# Reading the interface of a minibinder, substitution by substitution

The target is an antibiotic biosynthesis monooxygenase from Ktedonobacteria.

Target sequence: MMQRNDNEVTEDKVTLPPVVLINVFEVPIEKGSAFVEWWKQSSEALKKEAGFIDAKLHRSLQPGARFQFINIAHWETAESLELARTKNQEVLQSLTPGRGTPALYEITAQY

Starting binder sequence: SPISPEEARKAKARMAQLASAARNGGDLTPDQRRRIELSFRILASILRAPGFDAPPESLLEPN

Predicted structure:
């Protein structure tokens, strides 16, 4: 309950932890480079939007993995993510070399 | 800051797309349907907060 400083304006504004978007992608092995380029182009639009925190594309290290890539992104709120995706729908709906299965998560524990 | 009229139009158009997917997605898993419905409801909330009309939730249901 105790404030650190009555004059401090930088009180934490986090009422909820960030939301996590995890998108698992089935991508044929031979299309990996084209998929990474598609992801980079899509991310250029999204990273400029209010509420964007970060995004990292991960390539599987396991031979023959069904999900060659997994994107993990953090957004301040589900609302900011949904508005950002809506504003950039044309770029996000461009032809992708793979199939994504997205879902939203919250951080429930961390170390 | 509040969403623009253009952003509101895009949100409404996306809500219509999501509703169509929910009605016409005979092969949707329960998780896929829940994701569509969540996105729809988040966009409705975004529209209603500054006072825009939002498409009704009944659009998620078949006729």
């Amino acid at each position: 309950m105790m404030q650190r400083n009555d004059n401090e304006v930088t009180e934490d504004k986090v009422t909820l932890p960030p939301v996590v978007l995890i998108n698992v992608f089935e991508v044929p092995i031979e299309k990996g480079s084209a998929f990474v380029e598609w992801w980079k182009q899509s991310s250029e639009a999204l990273k400029k939007e209010a509420g964007f925190i970060d995004a990292k594309l991960h390539r599987s290290l396991q031979p023959g993995a069904r999900f060659q890539f997994i994107n993990i992104a953090h957004w301040e709120t589900a609302e900011s993510l949904e508005l950002a995706r809506t504003k950039n729908q044309e770029v996000l709906q461009s032809l992708t070399p793979g199939r994504g299965t997205p879902a939203l998560y919250e951080i429930t524990a961390q170390y | 800051s509040p969403i623009s009229p253009e952003e509101a139009r895009k949100a409404k158009a996306r809500m219509a797309q999501l509703a169509s997917a929910a009605r016409n997605g005979g092969d949707l898993t329960p998780d896929q349907r829940r994701r569509i419905e969540l996105s729809f409801r988040i966009l409705a909330s975004i529209l209603r907060a500054p006072g825009f009309d939002a498409p009704p939730e009944s659009l998620l249901e078949p006729n």

Every structure and effect described here comes from computational prediction, with nothing measured in the lab.

## Helix 1 and position 46

The first variant carries A11V/Q17E, and the modelled interface improves over the starting design. Both positions lie in the binder's helix 1. Alanine 11 grazes target T86, while the larger valine also reaches target L83. At position 17, glutamate keeps the hydrogen bond that glutamine makes to target Q89. Either the extra nonpolar surface or a charged hydrogen-bond acceptor could help. This variant becomes the reference, the best design so far, on which new variants are built and against which they are judged.

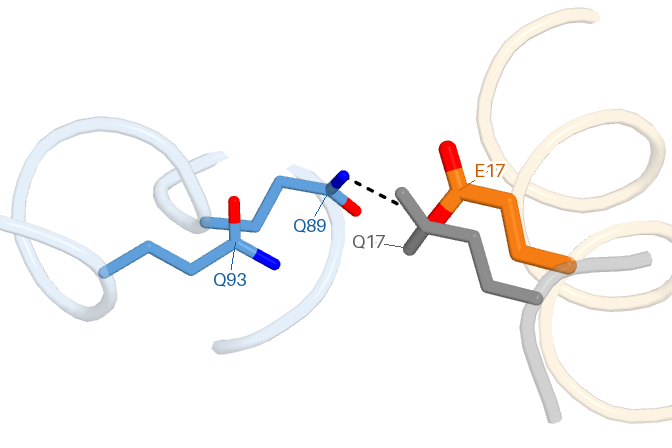
Q17E is shown with target Q89 and Q93, with the old side chain in gray, the new one in orange and target residues in blue. Only one of the repeated predictions is pictured each time, with dashes for its possible hydrogen bonds; the description keeps to bonds found in a majority of the models.

With K10Q/I46H, predicted binding is sharply reduced. In the reference, binder K10 lightly contacts target T86 and K87, and I46 in helix 2 rests against target E79 and L83. The variant cannot be placed reliably on the target, so its contacts are unknown. A polar imidazole ring may suit the leucine neighbour poorly, though K10Q could also contribute.

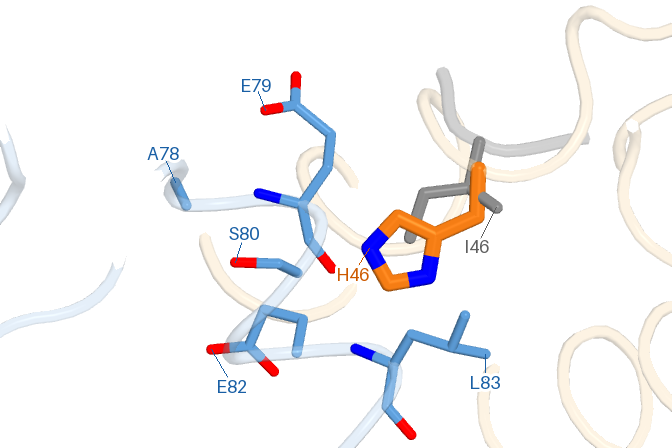
I46H is laid onto the reference pose beside target A78, E79, S80, E82 and L83.

V11Q/I46D is predicted to bind far more weakly, and no dependable bound arrangement emerges. Binder V11 and I46 both offer hydrocarbon to target L83, and both become polar here. Aspartate would also bring a negative charge close to target E79. Lost packing and repulsion are both plausible causes.

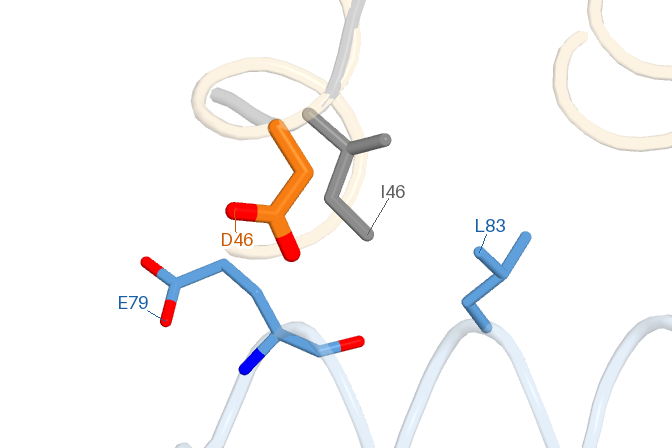
I46D is overlaid on the reference pose with target E79 and L83.

For F40Y/I46Q, predicted affinity falls steeply, again leaving the binder's position uncertain. Binder F40, in helix 2, has no persistent target contact, so any effect of the added hydroxyl may be indirect. Glutamine is uncharged, which suggests that losing the hydrophobic side chain at 46 could be costly even without repulsion. None of these three pairs is kept.

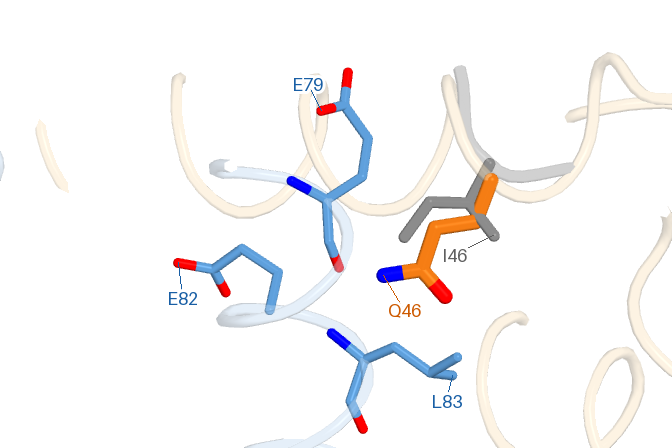
I46Q is placed on the reference pose among target E79, E82 and L83.

R14L, made alone, causes the modelled interface to deteriorate badly. Binder R14 extends from helix 1 to lie against target T86, whereas the leucine variant has no trustworthy placement. Arginine combines a long aliphatic stem with a water-compatible tip, and the shorter, wholly nonpolar leucine probably fits this polar part of the target less well. A packing contact does not necessarily call for a hydrophobic residue, and R14 stays.

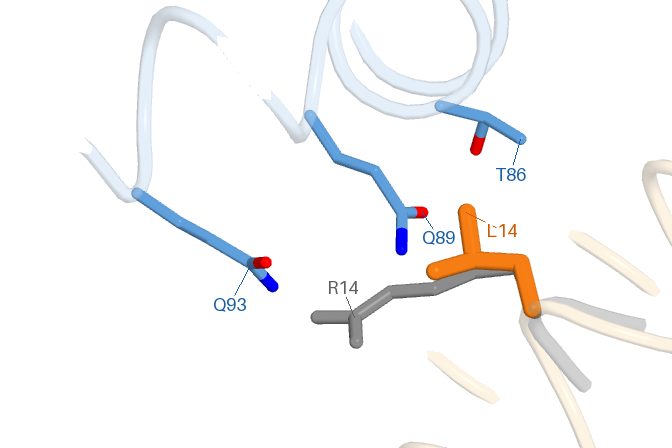
R14L is superimposed on the reference pose near target T86, Q89 and Q93.

## Around the target's strands and K87

With R35A, predicted affinity rises. Binder R35, in helix 2, only skims the target strand residues T101 and P102, and alanine makes no consistent contact in this model. A long, flexible, charged side chain may cost more to accommodate here than such light contact repays. R35A joins the reference.

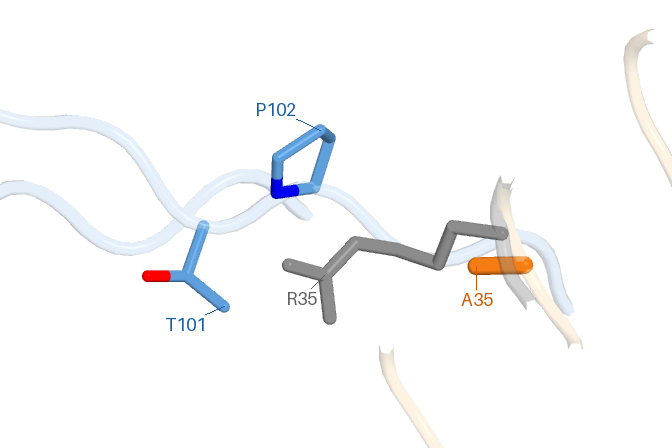
R35A is shown next to target T101 and P102.

E7T/I46L greatly reduces predicted binding. Binder E7, in helix 1, lies against target K87 and forms a salt bridge with it, while threonine only brushes K87 and L83. Leucine 46 still meets target E79 and L83, but binder I3 loses its packing with L83, and binder R14 its packing with T86. The binder's N-terminal portion thus appears less well seated. Either the shorter residue at 7 or the different branching at 46 could be responsible, and neither is retained.

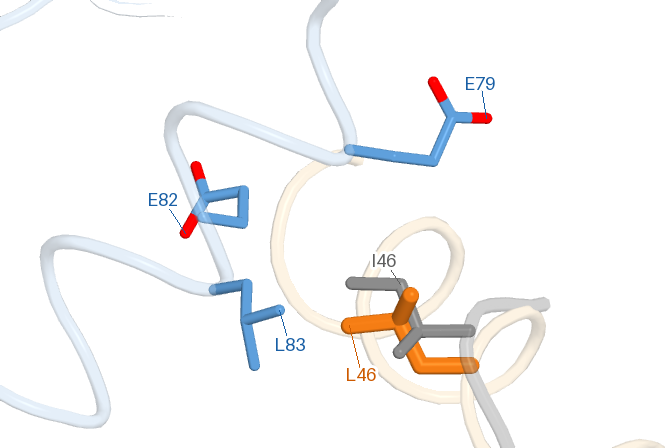
I46L is shown with target E79, E82 and L83.

The single substitution E7K is predicted to bind much more weakly and is discarded. It replaces the salt-bridge partner of target K87 with another positive charge, and the complex is no longer modelled with confidence. Repulsion is a reasonable inference, although a charge reversal also removes an attraction, and this variant cannot separate the two.

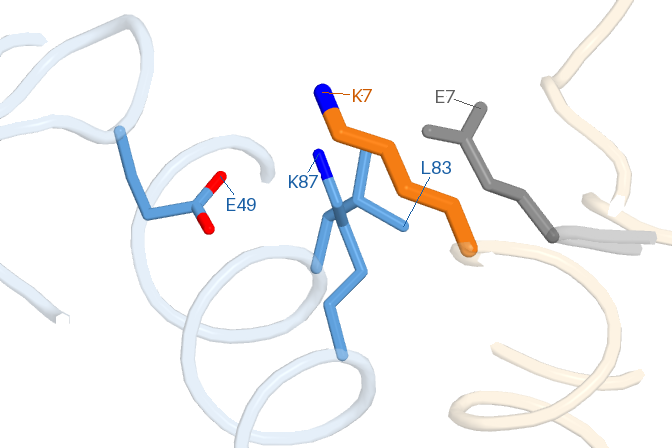
E7K is laid onto the reference pose with target E49, L83 and K87.

Predicted binding is improved by L38F/E61R. In helix 2, binder L38 just reaches target L104, whereas phenylalanine settles against both L104 and A78. Position 61, in the binder's C-terminal loop, has no lasting target contact as either residue. The aromatic ring covering a nonpolar patch is the more visible explanation, but it is not tested alone. Both substitutions are carried forward.

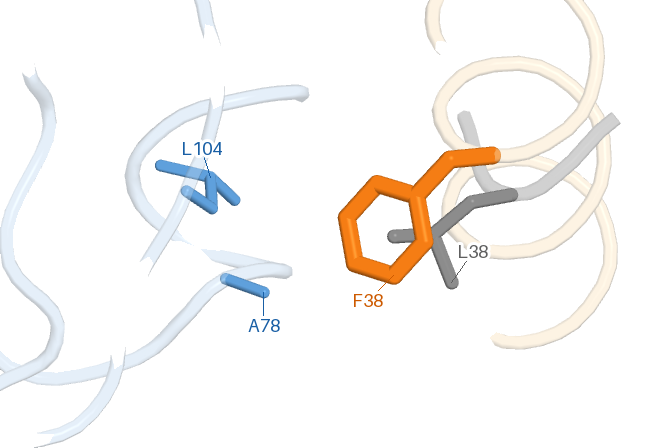
L38F is shown beside target A78 and L104.

With R14T/E17S, predicted affinity falls. Threonine 14 makes only glancing contact with target T86 and Q89, in place of arginine's packing against T86, and serine 17 loses the hydrogen bond to Q89. Elsewhere, binder S45 gains a hydrogen bond to target E79, while binder I3 loses its packing with L83. Short side chains seem less able to span the gap from helix 1 to the target, and the reference keeps R14 and E17.

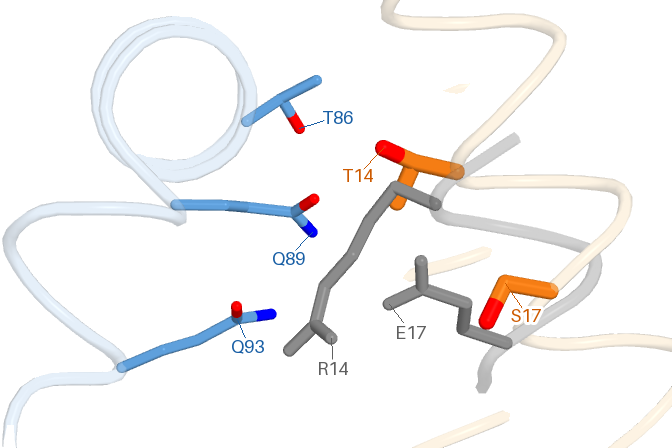
R14T and E17S are shown with target T86, Q89 and Q93.

P2K/E7Q is predicted to bind more tightly and becomes the reference. Binder position 2, in the N-terminal loop, has no regular target contact before or after, and glutamine 7 gives up the packing and salt bridge with target K87. New interactions appear farther away: binder E17 hydrogen-bonds to target Q93, binder D27 forms a salt bridge with target R99, and binder Q32 hydrogen-bonds to target T101. The binder may have shifted toward the strands. The K87 salt bridge is dispensable in this setting, which makes the added positive charge a likelier reason for the E7K result.

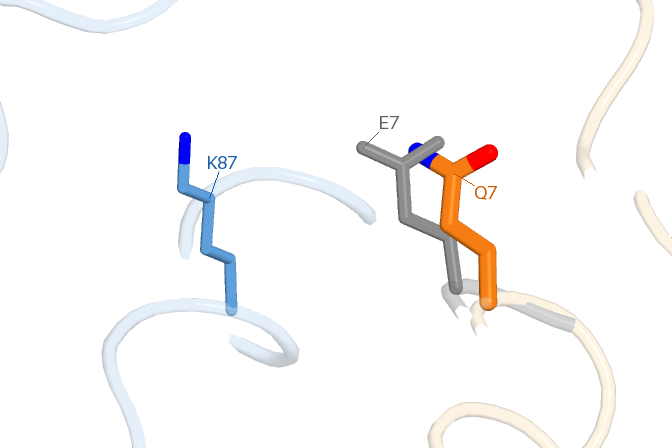
E7Q is shown with target K87.

## Helix 2 and the loop leading into it

The modelled interface deteriorates severely with A35L/I46T. In the current reference, binder A35 sits against target P102, and I46 against target E79 and L83. The variant's own contacts cannot be read reliably. Leucine may crowd a space that fits alanine, while threonine keeps isoleucine's branching but is smaller and more polar. Either could account for the loss, and both are dropped.

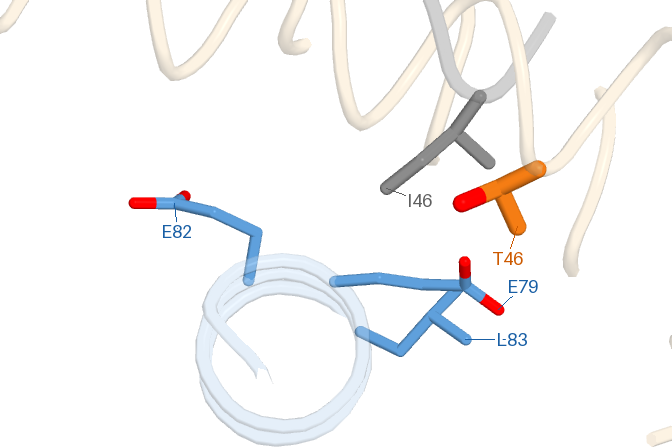
I46T is shown with target E79, E82 and L83.

L28Y/L43N brings a large fall in predicted affinity, with no well-defined binding mode. Binder L28, in the loop between the helices, has marginal contact with target R99, and L43 in helix 2 lies against target E82. Glutamate's methylene groups can support nonpolar packing, which the polar asparagine may fail to supply. A bulky tyrosine might also disturb the loop. Both leucines stay.

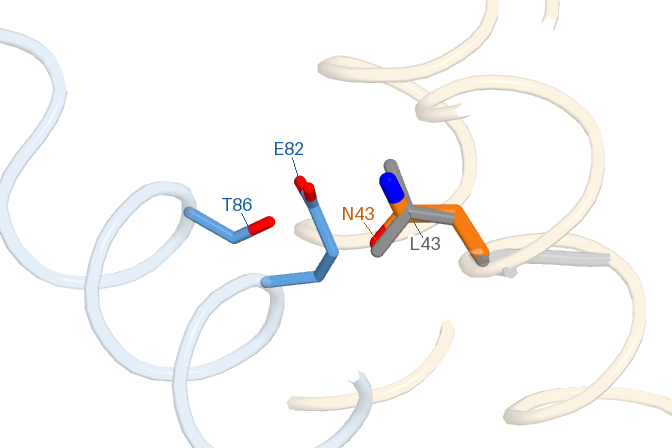
L43N is overlaid on the reference pose near target E82 and T86.

For K12E/P30D, predicted binding is strongly reduced, and the binder finds no convincing position. Neither binder K12 in helix 1 nor P30 at the start of helix 2 consistently touches the target, so contacts do not explain the result. An effect on the binder's fold or overall charge is possible. The reference stands.

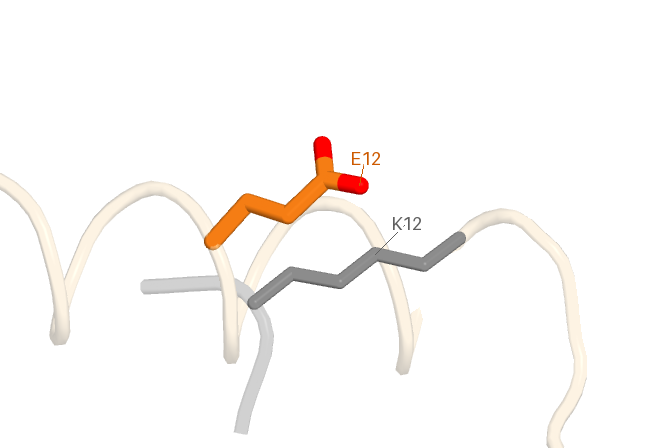
K12E is laid onto the reference pose, with no target residue close enough to draw.

P30D/S45D is predicted to bind far more weakly and is set aside. Binder position 30 remains out of contact, while the light touch between binder S45 and target E79 disappears with aspartate. So small a contact seems unlikely to explain so large an effect, but repulsion between the new carboxylate and E79 might.

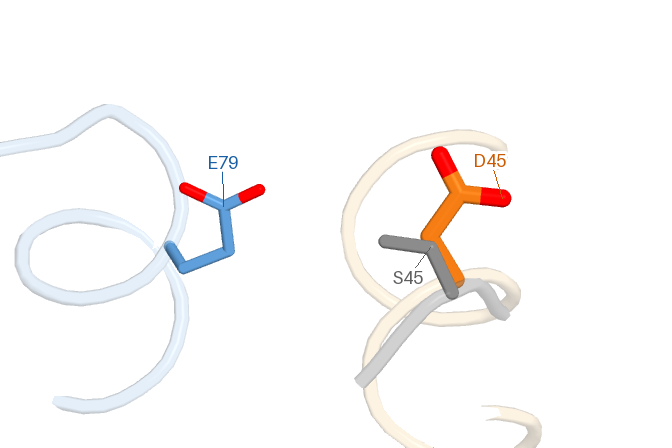
S45D is shown beside target E79.

With P30D/P50A, the modelled interface improves, and both substitutions enter the reference. These positions, at opposite ends of the binder's helix 2, have no sustained target contact before or after, so contacts offer no explanation. Aspartate is generally favorable near a helix's N-terminus, and alanine suits a helix better than proline, so the benefit may lie in the fold. Since P30D is tolerated here, K12E and S45D become the likelier causes of the two preceding losses, though neither is tested alone.

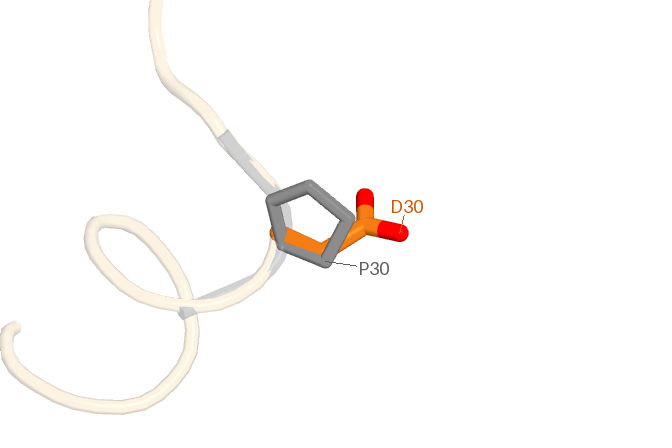
P30D is shown with no target residue near enough to draw.

Predicted affinity falls sharply with D27N/I46F, and the variant has no reliable placement. In the reference, binder loop residue D27 engages target R99 through a backbone hydrogen bond and a salt bridge. Asparagine could keep the former but lacks the charge for the latter. Phenylalanine at 46 remains hydrophobic, yet may be too bulky for isoleucine's place against target E79 and L83. Neither substitution is kept.

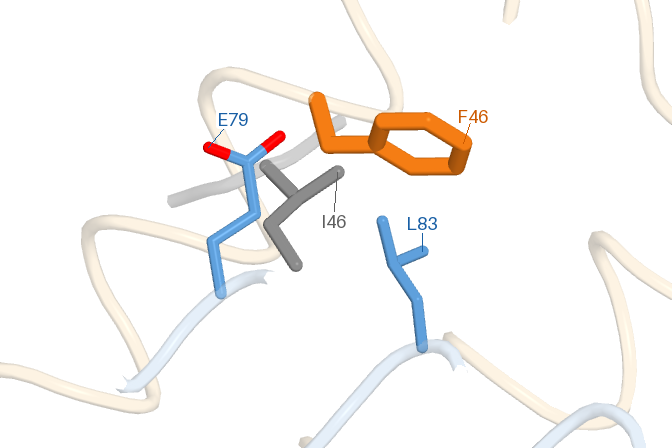
I46F is superimposed on the reference pose with target E79 and L83.

## The interface as a whole

The best design overall is the P30D/P50A variant, which carries P2K/E7Q/A11V/Q17E/P30D/R35A/L38F/P50A/E61R relative to the start. Its interface is modelled with confidence, and it is predicted to bind much more tightly than the starting design.

Final binder sequence: SKISPEQARKVKARMAELASAARNGGDLTDDQRRAIEFSFRILASILRAAGFDAPPESLLRPN

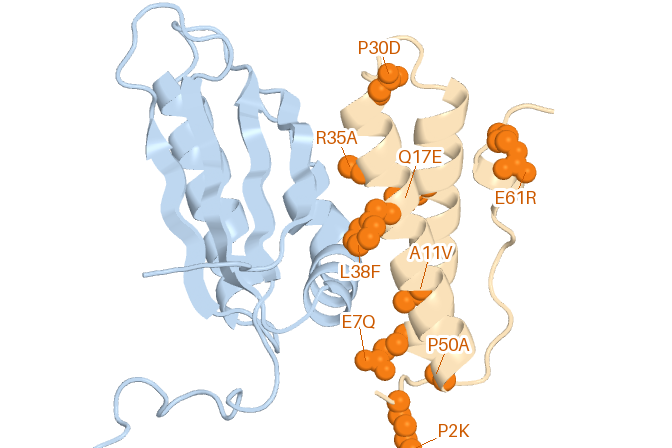
The final complex is shown with the target in pale blue, the binder in pale orange and the side chains that differ from the start as orange spheres.

The predictions favor a hydrophobic face on binder helix 2, with I42, L43 and I46 lying across the target's helical residues A78, E79, E82 and L83, and binder S39 hydrogen-bonding to E82. I42 and S39 are never varied, so their roles rest on modelled contacts alone. Isoleucine is the safest choice at 46: every replacement accompanies a large predicted loss, although each comes with a second substitution.

Toward the target's strands, the favored design has a small residue at binder position 35 against P102, an aromatic ring at 38 against L104, an acid at 27 for R99, and glutamine at 32 for hydrogen bonds to R99 and T101. On helix 1, the predictions favor long polar side chains, with binder R14 reaching target T86 and binder E17 reaching target Q93.

They argue against leucine at binder position 14, shortening 14 and 17 together, and lysine at 7 near target K87. Less directly, they also disfavor acids at 45 or 46 beside target E79, polar replacements at 43 and 46, and charge reversal at 12.